# Mutating a minibinder against a Streptomyces AraC/XylS-type protein

The target is an HTH araC/xylS-type domain-containing protein from Streptomyces.

Target sequence, possibly a single domain: MARPGGQSQFSARLTAKRADDSAVRRVMDAVTGDPAADHDLGSLARSAGLSTRHLGRLFRSRLGMTPGQYVEAVRTEAAQVLLEGSGHSIEEVARLAGFGSSETLRRVFQHRLGIAPTTYRARFRSTVTAPSPS

Starting minibinder: SFKERYRFQREGLELFRRVYRERGKEAAYEAARRFLEEIRRKYGEEAYEWQRDYFERFFRSLQ

Predicted structure:
């Protein structure tokens, strides 16, 4: 007796879900692995092998945010680590984290955290390490 | 889920930054290791591996 072949529709759906999940993970990994790289929506979609609309849809359904919001969140986290743990100037922090300019870093910090980067550093700078000019 | 993974990323970095500020770099990396083991215990091997890979990529990017 031949076994039923009724798994093909299920298998195709699982394959599609795994491809979509792989694409989302690839974008997340690319952003976290190099926050300062060019991560505009077109670049991210191209790296994921998707259209910009498909990538946007997946990010909303899987993460509840846009790809751009994810990039900004990761860059903000990178800047926070640099502000707390390094002596880089605010301009250097902005470049290293991927904001491009201290003006952009300040605007994003005000919007997301409610304080300027210099204020953030003053409040949260490590007190244990060597002197930290800021 | 990806929302869960993102939450782990944020919580892990918040812990790292707090310990770094209070106790220095070596203590912060030890706290990150302990966080990873807690993720493994509570959420399993896949969650652990994802969070470990995230820490490795993220901290390397700041070098």
């Amino acid at each position: 007796m031949a076994r039923p072949g009724g798994q093909s529709q299920f298998s195709a759906r699982l394959t599609a879900k795994r491809a979509d999940d792989s694409a989302v993970r690839r974008v997340m990994d690319a952003v976290t692995g190099d926050p300062a790289a060019d991560h505009d929506l077109g670049s991210l979609a191209r790296s994921a092998g998707l259209s910009t609309r498909h990538l946007g849809r997946l990010f909303r359904s899987r993460l509840g945010m846009t790809p751009g919001q994810y990039v900004e969140a990761v860059r903000t986290e990178a800047a926070q680590v640099l502000l707390e743990g390094s002596g880089h100037s605010i301009e250097e922090v902005a470049r290293l984290a991927g904001f491009g300019s201290s003006e952009t870093l300040r605007r994003v910090f005000q919007h997301r955290l409610g304080i300027a980067p210099t204020t953030y550093r003053a409040r949260f700078r490590s007190t244990v390490t060597a002197p930290s000019p800021s | 889920s990806f929302k869960e993974r993102y939450r782990f990323q944020r919580e892990g970095l918040e812990l790292f930054r707090r310990v770094y500020r209070e106790r220095g770099k070596e203590a912060a990396y030890e706290a990150a290791r302990r966080f990873l083991e807690e993720i493994r215990r509570k959420y399993g091997e896949e969650a652990y591996e994802w969070q470990r890979d995230y820490f490795e990529r993220f901290f390397r990017s700041l070098q």

All structures here are modelled, so every effect on binding is a prediction rather than a measurement.

## R17K

Is R17K likely to make the binder stickier toward the target? No, likely far less sticky than the starting design.

Arg17, in the binder's first helix, lies against target Gln80, Val81 and Glu84 and forms a salt bridge with Glu84. With lysine, the binder finds no reliable placement. The positive charge survives, so arginine's reach and its broad, hydrogen-bonding guanidinium group probably matter.

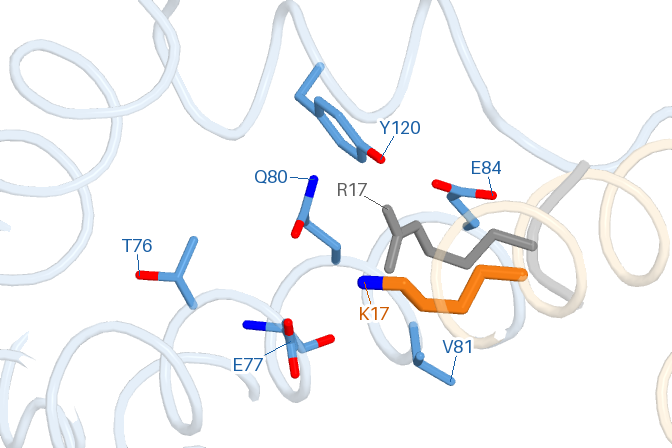
R17K on the earlier design's pose, with the old side chain gray, the new one orange, and target residues including Gln80, Val81 and Glu84 blue. Only one of the repeated predictions is pictured each time, with dashes for its possible hydrogen bonds; the text counts only contacts that most of the models share.

## R17S

Does R17S undermine what the starting design already does well? Yes, it is predicted to undermine binding severely.

Serine is uncharged and too short to reproduce either the salt bridge to target Glu84 or the packing against Gln80 and Val81. That may explain why this candidate has no dependable bound structure.

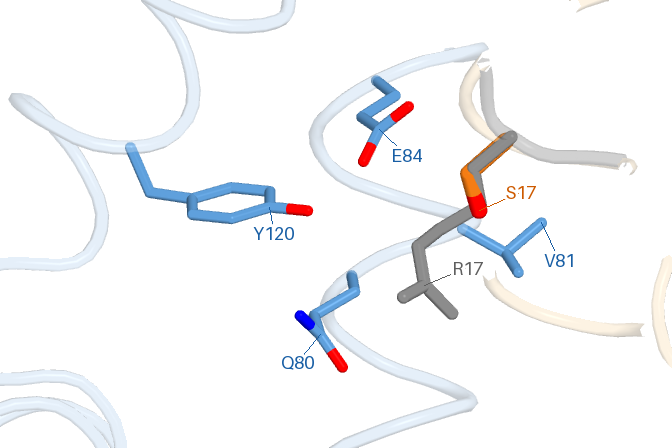
R17S overlaid on the earlier pose, beside target Gln80, Val81, Glu84 and Tyr120.

## R17P

Does R17P hurt binding? Yes, predicted binding falls far below that of the starting design.

Again the binder's position is uncertain. Proline cannot pair with target Glu84, and it lacks the backbone NH that a helix needs. It may distort the first helix, although lysine and serine suggest that losing arginine is damaging enough.

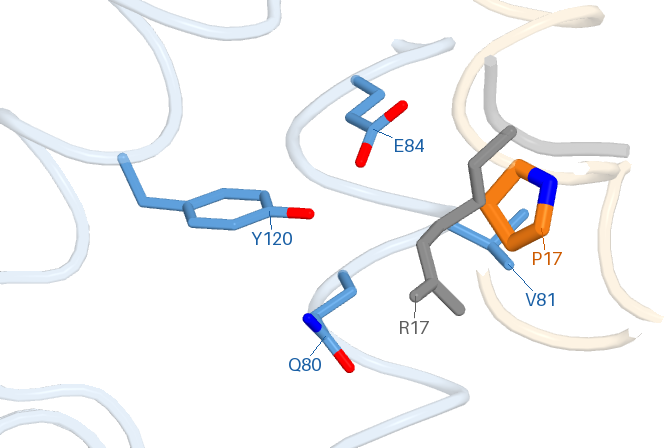
R17P placed on the earlier pose, with target Gln80, Val81, Glu84 and Tyr120.

## F2N

How does F2N compare with the starting design? It probably underperforms it.

Near the beginning of the binder's first helix, Phe2 nestles among target Asp21, Val24, Arg25, Met28, Arg62 and Leu63. Asn2 only grazes target Gly64, and the binder docks differently. A small polar amide seems a poor substitute for a ring that covers hydrophobic side chains and the carbon stems of arginines.

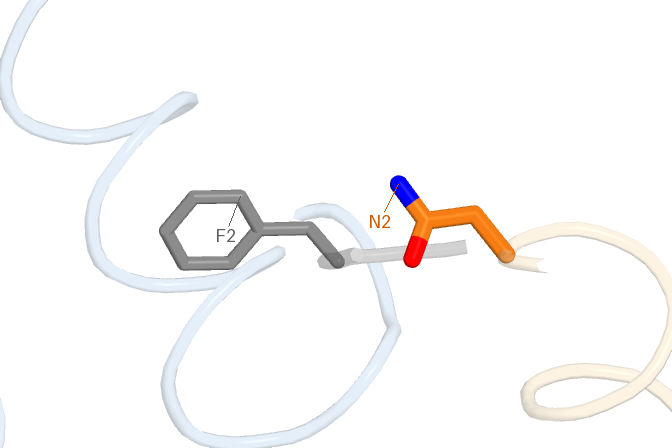
F2N with the old binder laid onto the new pose and no target residue near enough to draw.

## K3L

Is K3L likely to make the binder stickier? No, likely much less sticky than the starting design.

Lys3 in the binder's first helix rests against target Leu63. Leucine keeps that contact and adds a hydrogen bond between its backbone and that of target Arg62, while binder Ser61 loses its packing against target Pro35. These modest shifts do not explain so large a drop.

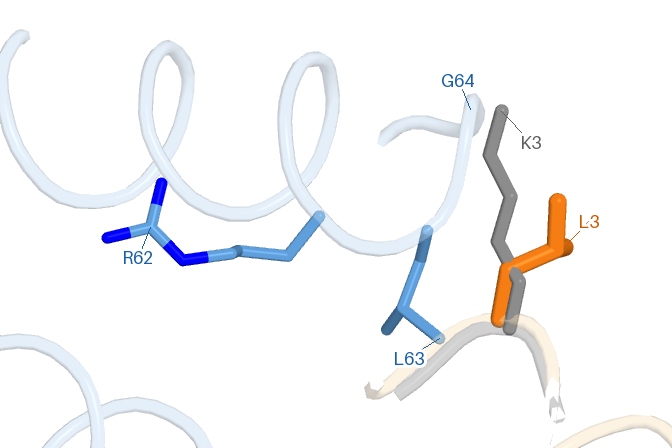
K3L beside target Arg62, Leu63 and Gly64.

## L13I

Does L13I undermine the starting design's hold on the target? Yes, the modelled hold is far weaker.

Leu13, midway along the binder's first helix, leans on target Glu77. Isoleucine only brushes Glu77 and Val81, and binder Phe58 loses contact with target Val74. The two side chains are the same size, but isoleucine branches closer to the backbone, which may disturb the neighbouring packing.

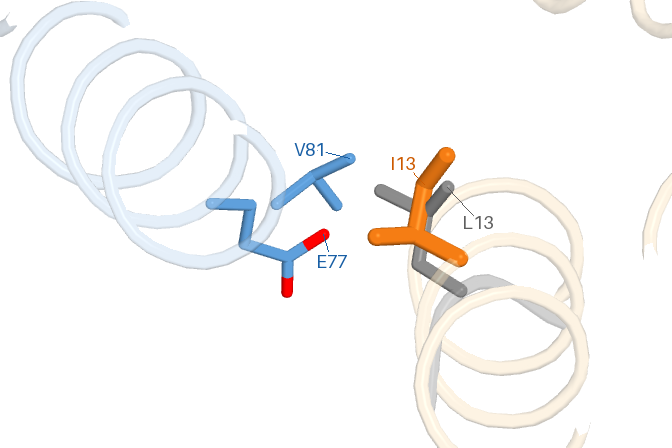
L13I with target Glu77 and Val81.

## Y54A

Does Y54A hurt binding? Yes, it is expected to do so badly relative to the starting design.

Tyr54 in the binder's third helix touches target Thr32 and hydrogen-bonds to Glu77. Alanine leaves the complex without a trustworthy arrangement. Ring and hydroxyl vanish together, so their contributions cannot be separated.

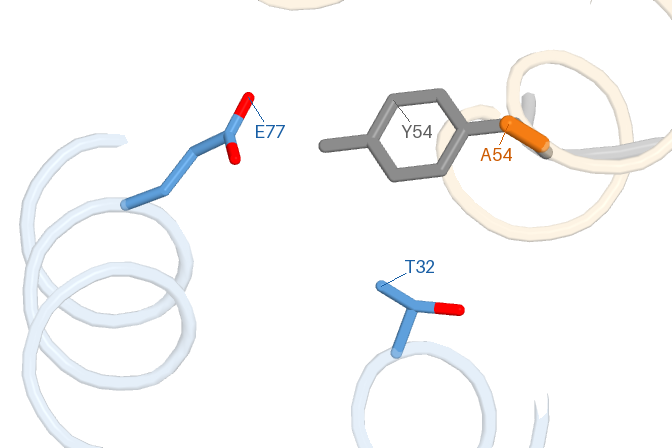
Y54A with target Thr32 and Glu77.

## S61G

How does S61G fare against the starting design? It probably performs worse.

Ser61, near the end of the binder's third helix, sits against target Pro35. Glycine makes only glancing contact with Gly33 and Pro35 on the target. Removing the side chain plausibly costs packing and loosens the helix end.

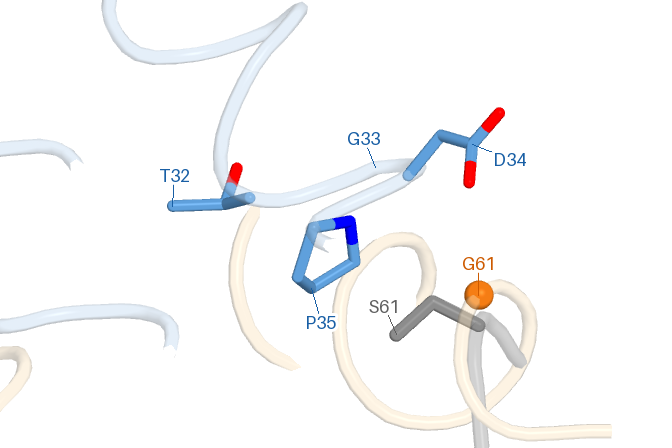
S61G near target Thr32, Gly33, Asp34 and Pro35.

## E22M

Is E22M likely to make the binder stickier? Yes, likely stickier than the starting design, so this candidate becomes the best design so far and Met22 is carried forward.

Glu22, late in the binder's first helix, scarcely reaches target Val128, and methionine merely skims Thr127 and Val128. Binder Lys3 gains packing against target Arg62. Meanwhile, binder Trp50 and Phe58 lose contact with target Met28 and Val74, respectively, and binder Asp53 loses its salt bridge to target Arg25. The contacts offer no clear reason for the gain.

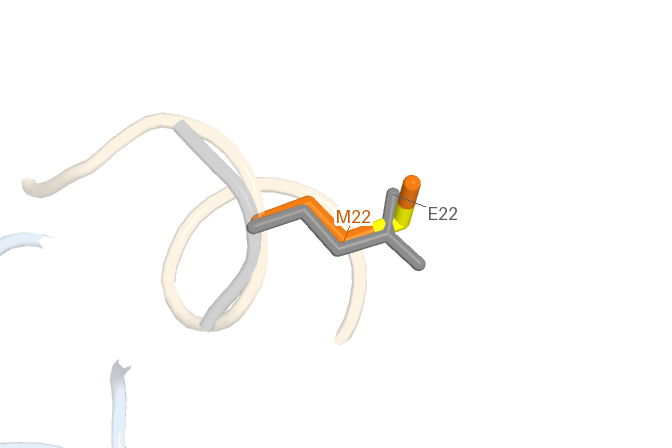
E22M, with no target residue close enough to show.

## G24L, D53E, F58D and S61M

Do G24L, D53E, F58D and S61M undermine the best design so far? Yes, they are predicted to undermine it severely.

Beforehand, binder Gly24 in a loop and Asp53 and Ser61 in the third helix make only faint contacts, whereas Phe58 presses against target Glu77 and Ala78. Afterward, no convincing docking emerges. Putting aspartate beside target Glu77 could cause repulsion, but the four mutations cannot be judged separately.

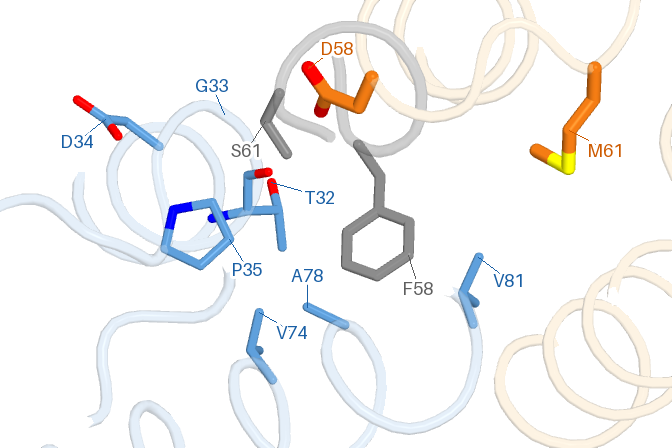
F58D and S61M on the earlier pose, with target residues including Pro35, Val74 and Ala78.

## F2L, F8L, L13G and S61L

Do F2L, F8L, L13G and S61L hurt binding? Yes, computed binding is weaker than for the best design so far.

In the binder's first helix, Leu2 keeps target Asp21, Val24 and Arg62 but gives up Arg25, Met28 and Leu63. Position 8 has no lasting contact either way, and Gly13 loses most of leucine's packing against target Glu77 and Val81. In the third helix, Leu61 now reaches target Ala78 and Leu82.

Elsewhere, binder Arg5 engages target Met28 and Asp29, and binder Gln9 hydrogen-bonds to target Tyr70, while binder Tyr6 and Trp50 leave target Leu63 and Arg25, respectively. Thinner packing at position 2 would fit the F2N result, but it is only one possible cause.

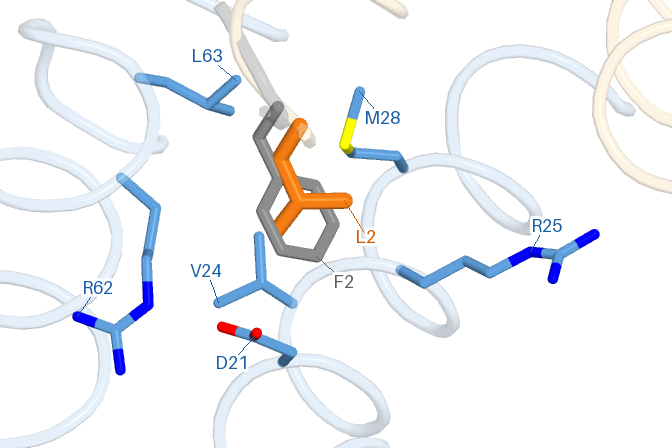
F2L amid target Asp21, Val24, Arg25, Met28, Arg62 and Leu63.

## L13I, R57E, F58M and S61N

How does a candidate with L13I, R57E, F58M and S61N compare with the best design so far? It probably underperforms by a wide margin.

Its placement is unresolved. Before the change, Arg57 in the binder's third helix forms a salt bridge with target Asp29, despite lying near the like charge of target Arg25. Glutamate might be repelled by Asp29. However, Phe58's ring and the lightly engaged Ser61 are also replaced, and L13I alone is already very costly in the starting design.

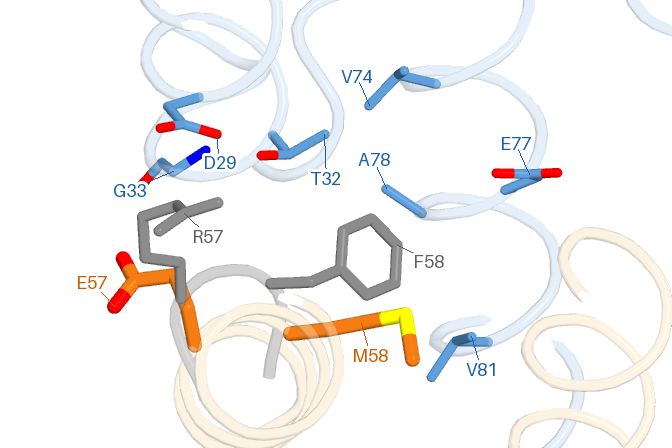
R57E and F58M on the earlier pose, with target residues including Asp29, Gly33, Glu77 and Ala78.

## F2K, K3F, R21L and G24M

Are F2K, K3F, R21L and G24M likely to make the binder stickier? No, likely far less sticky than the best design so far.

No reliable complex results. F2K puts a charge where the ring covers target Val24 and Met28, and K3F adds bulk beside target Arg62 and Leu63. R21L removes a first-helix arginine that pairs with target Glu84 and lies against Phe124 and Ser126, while G24M may restrict the binder's loop. Any of these could contribute.

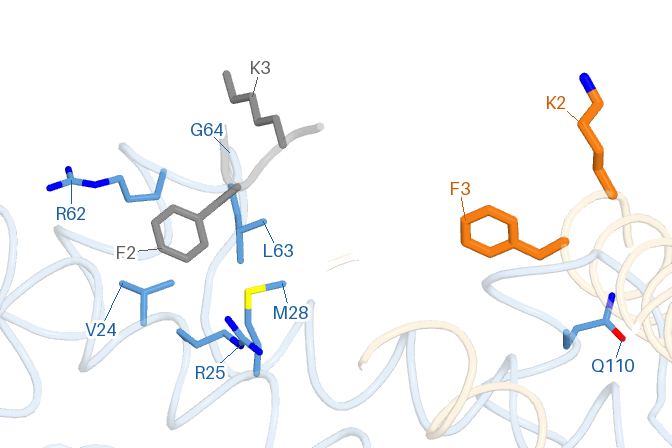
F2K and K3F on the earlier pose, with target residues including Val24, Met28, Arg62 and Leu63.

## F2V, L13F, R21L and R23E

Do F2V, L13F, R21L and R23E undermine the best design so far? Yes, predicted binding suffers greatly.

These first-helix mutations leave the binding mode uncertain. Valine shrinks position 2, phenylalanine may crowd target Glu77 and Val81, and leucine cannot form a salt bridge with target Glu84. Binder Arg23 only grazes target Val128 before its charge is reversed. No single mutation can be blamed.

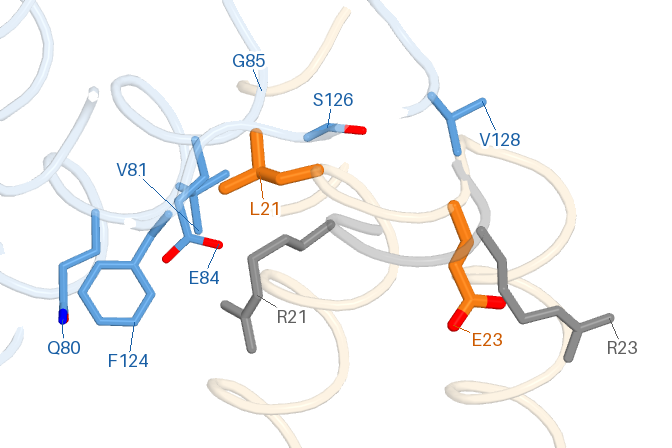
R21L and R23E on the earlier pose, with target residues including Glu84, Phe124, Ser126 and Val128.

## L13G, Y20L, R57M and F58L

Do L13G, Y20L, R57M and F58L hurt binding? No, together they are predicted to help, and all four join Met22 in the new best design so far.

In the binder's first helix, Gly13 retains only a faint touch on target Glu77. Leu20 stays against target Gly85 but loses tyrosine's hydrogen bond there and the contacts with Ser126. In the third helix, Met57 trades target Asp29 and Gly33 for Pro35, and Leu58 keeps target Glu77 but not Ala78.

Binder Arg5 gains packing against target Met28 and a salt bridge to Asp29, and binder Tyr6 exchanges target Leu63 for Ala73. Binder Lys3 loses its backbone hydrogen bond to target Arg62, and binder Arg21 its packing against target Ser126. Smaller side chains may let the helices resettle, and removing Arg57 may relieve repulsion from target Arg25, but neither effect is isolated.

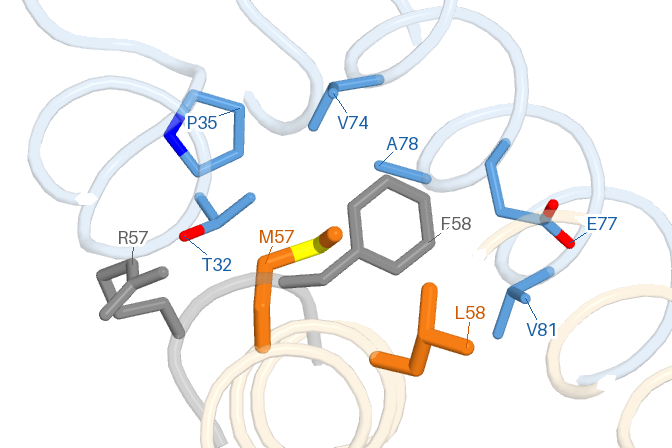
R57M and F58L with the old binder laid onto the new pose, near target residues including Pro35, Glu77 and Ala78.

## R33E

How does R33E compare with the best design so far? It probably matches it, and the mutation is not kept.

Position 33 lies in the binder's second helix, where neither arginine nor glutamate makes lasting contact with the target. That likely explains why reversing the charge is tolerated.

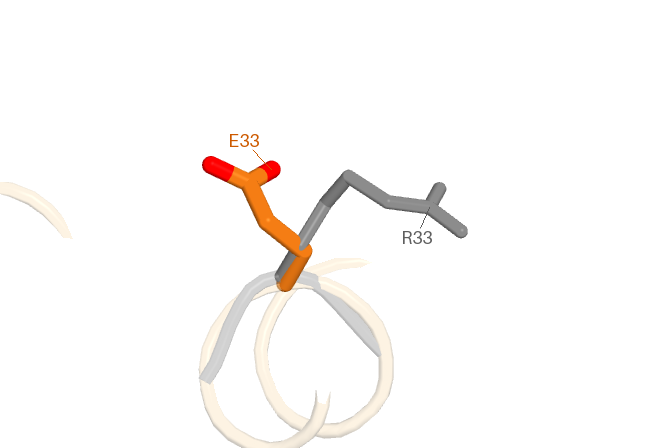
R33E, with no target residue near enough to draw.

## Y6F

Is Y6F likely to make the binder stickier? No, binding is likely about unchanged, and the best design so far keeps Tyr6.

From the binder's first helix, either ring lies against target Met65, Tyr70 and Ala73. The hydroxyl therefore appears to add little.

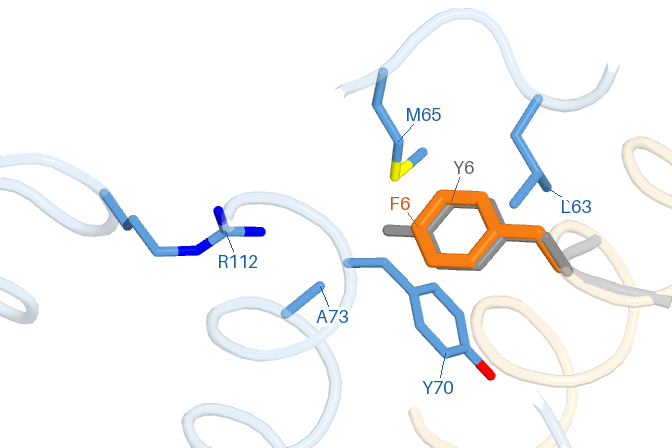
Y6F with target residues including Met65, Tyr70 and Ala73.

## What this target wants from a binder

The best design overall carries L13G, Y20L, E22M, R57M and F58L. It is predicted to bind far better than the starting design, with a confidently modelled interface.

Final sequence: SFKERYRFQREGGELFRRVLRMRGKEAAYEAARRFLEEIRRKYGEEAYEWQRDYFEMLFRSLQ

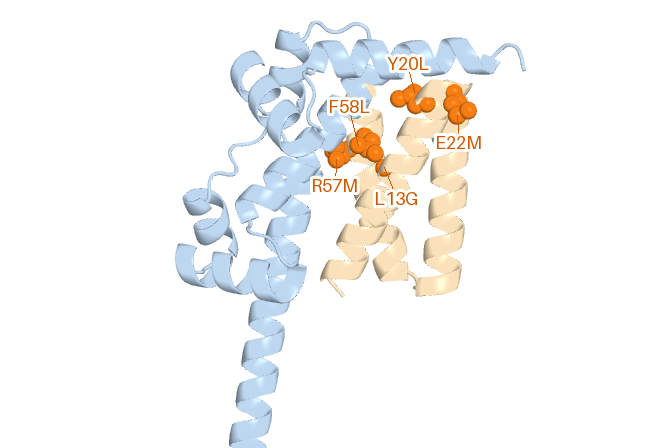
The final complex, with the target pale blue, the binder pale orange and side chains that differ from the start shown as orange spheres.

The predictions favor an interface carried by the binder's first and third helices. They favor phenylalanine at position 2 for the target patch around Val24, Met28 and Leu63, and tyrosine at 54 against target Thr32, Val74 and Glu77. Either tyrosine or phenylalanine suits position 6.

At position 17 they favor arginine specifically, which in the final model pairs with target Glu77 and Glu84 and hydrogen-bonds to Tyr120. Binder Arg5, Arg21 and Glu46 add salt bridges to target Asp29, Glu84 and Arg25, respectively, though none is tested alone.

The predictions also favor keeping binder Lys3 and Ser61, placing methionine at 22, and taking Gly13, Leu20, Met57 and Leu58 as a set. They argue against replacing Arg17, stripping the rings from positions 2 or 54, and putting isoleucine at 13. Acidic residues at 57 or 58 also look risky beside the target's own acidic side chains, although that evidence comes only from combined mutations.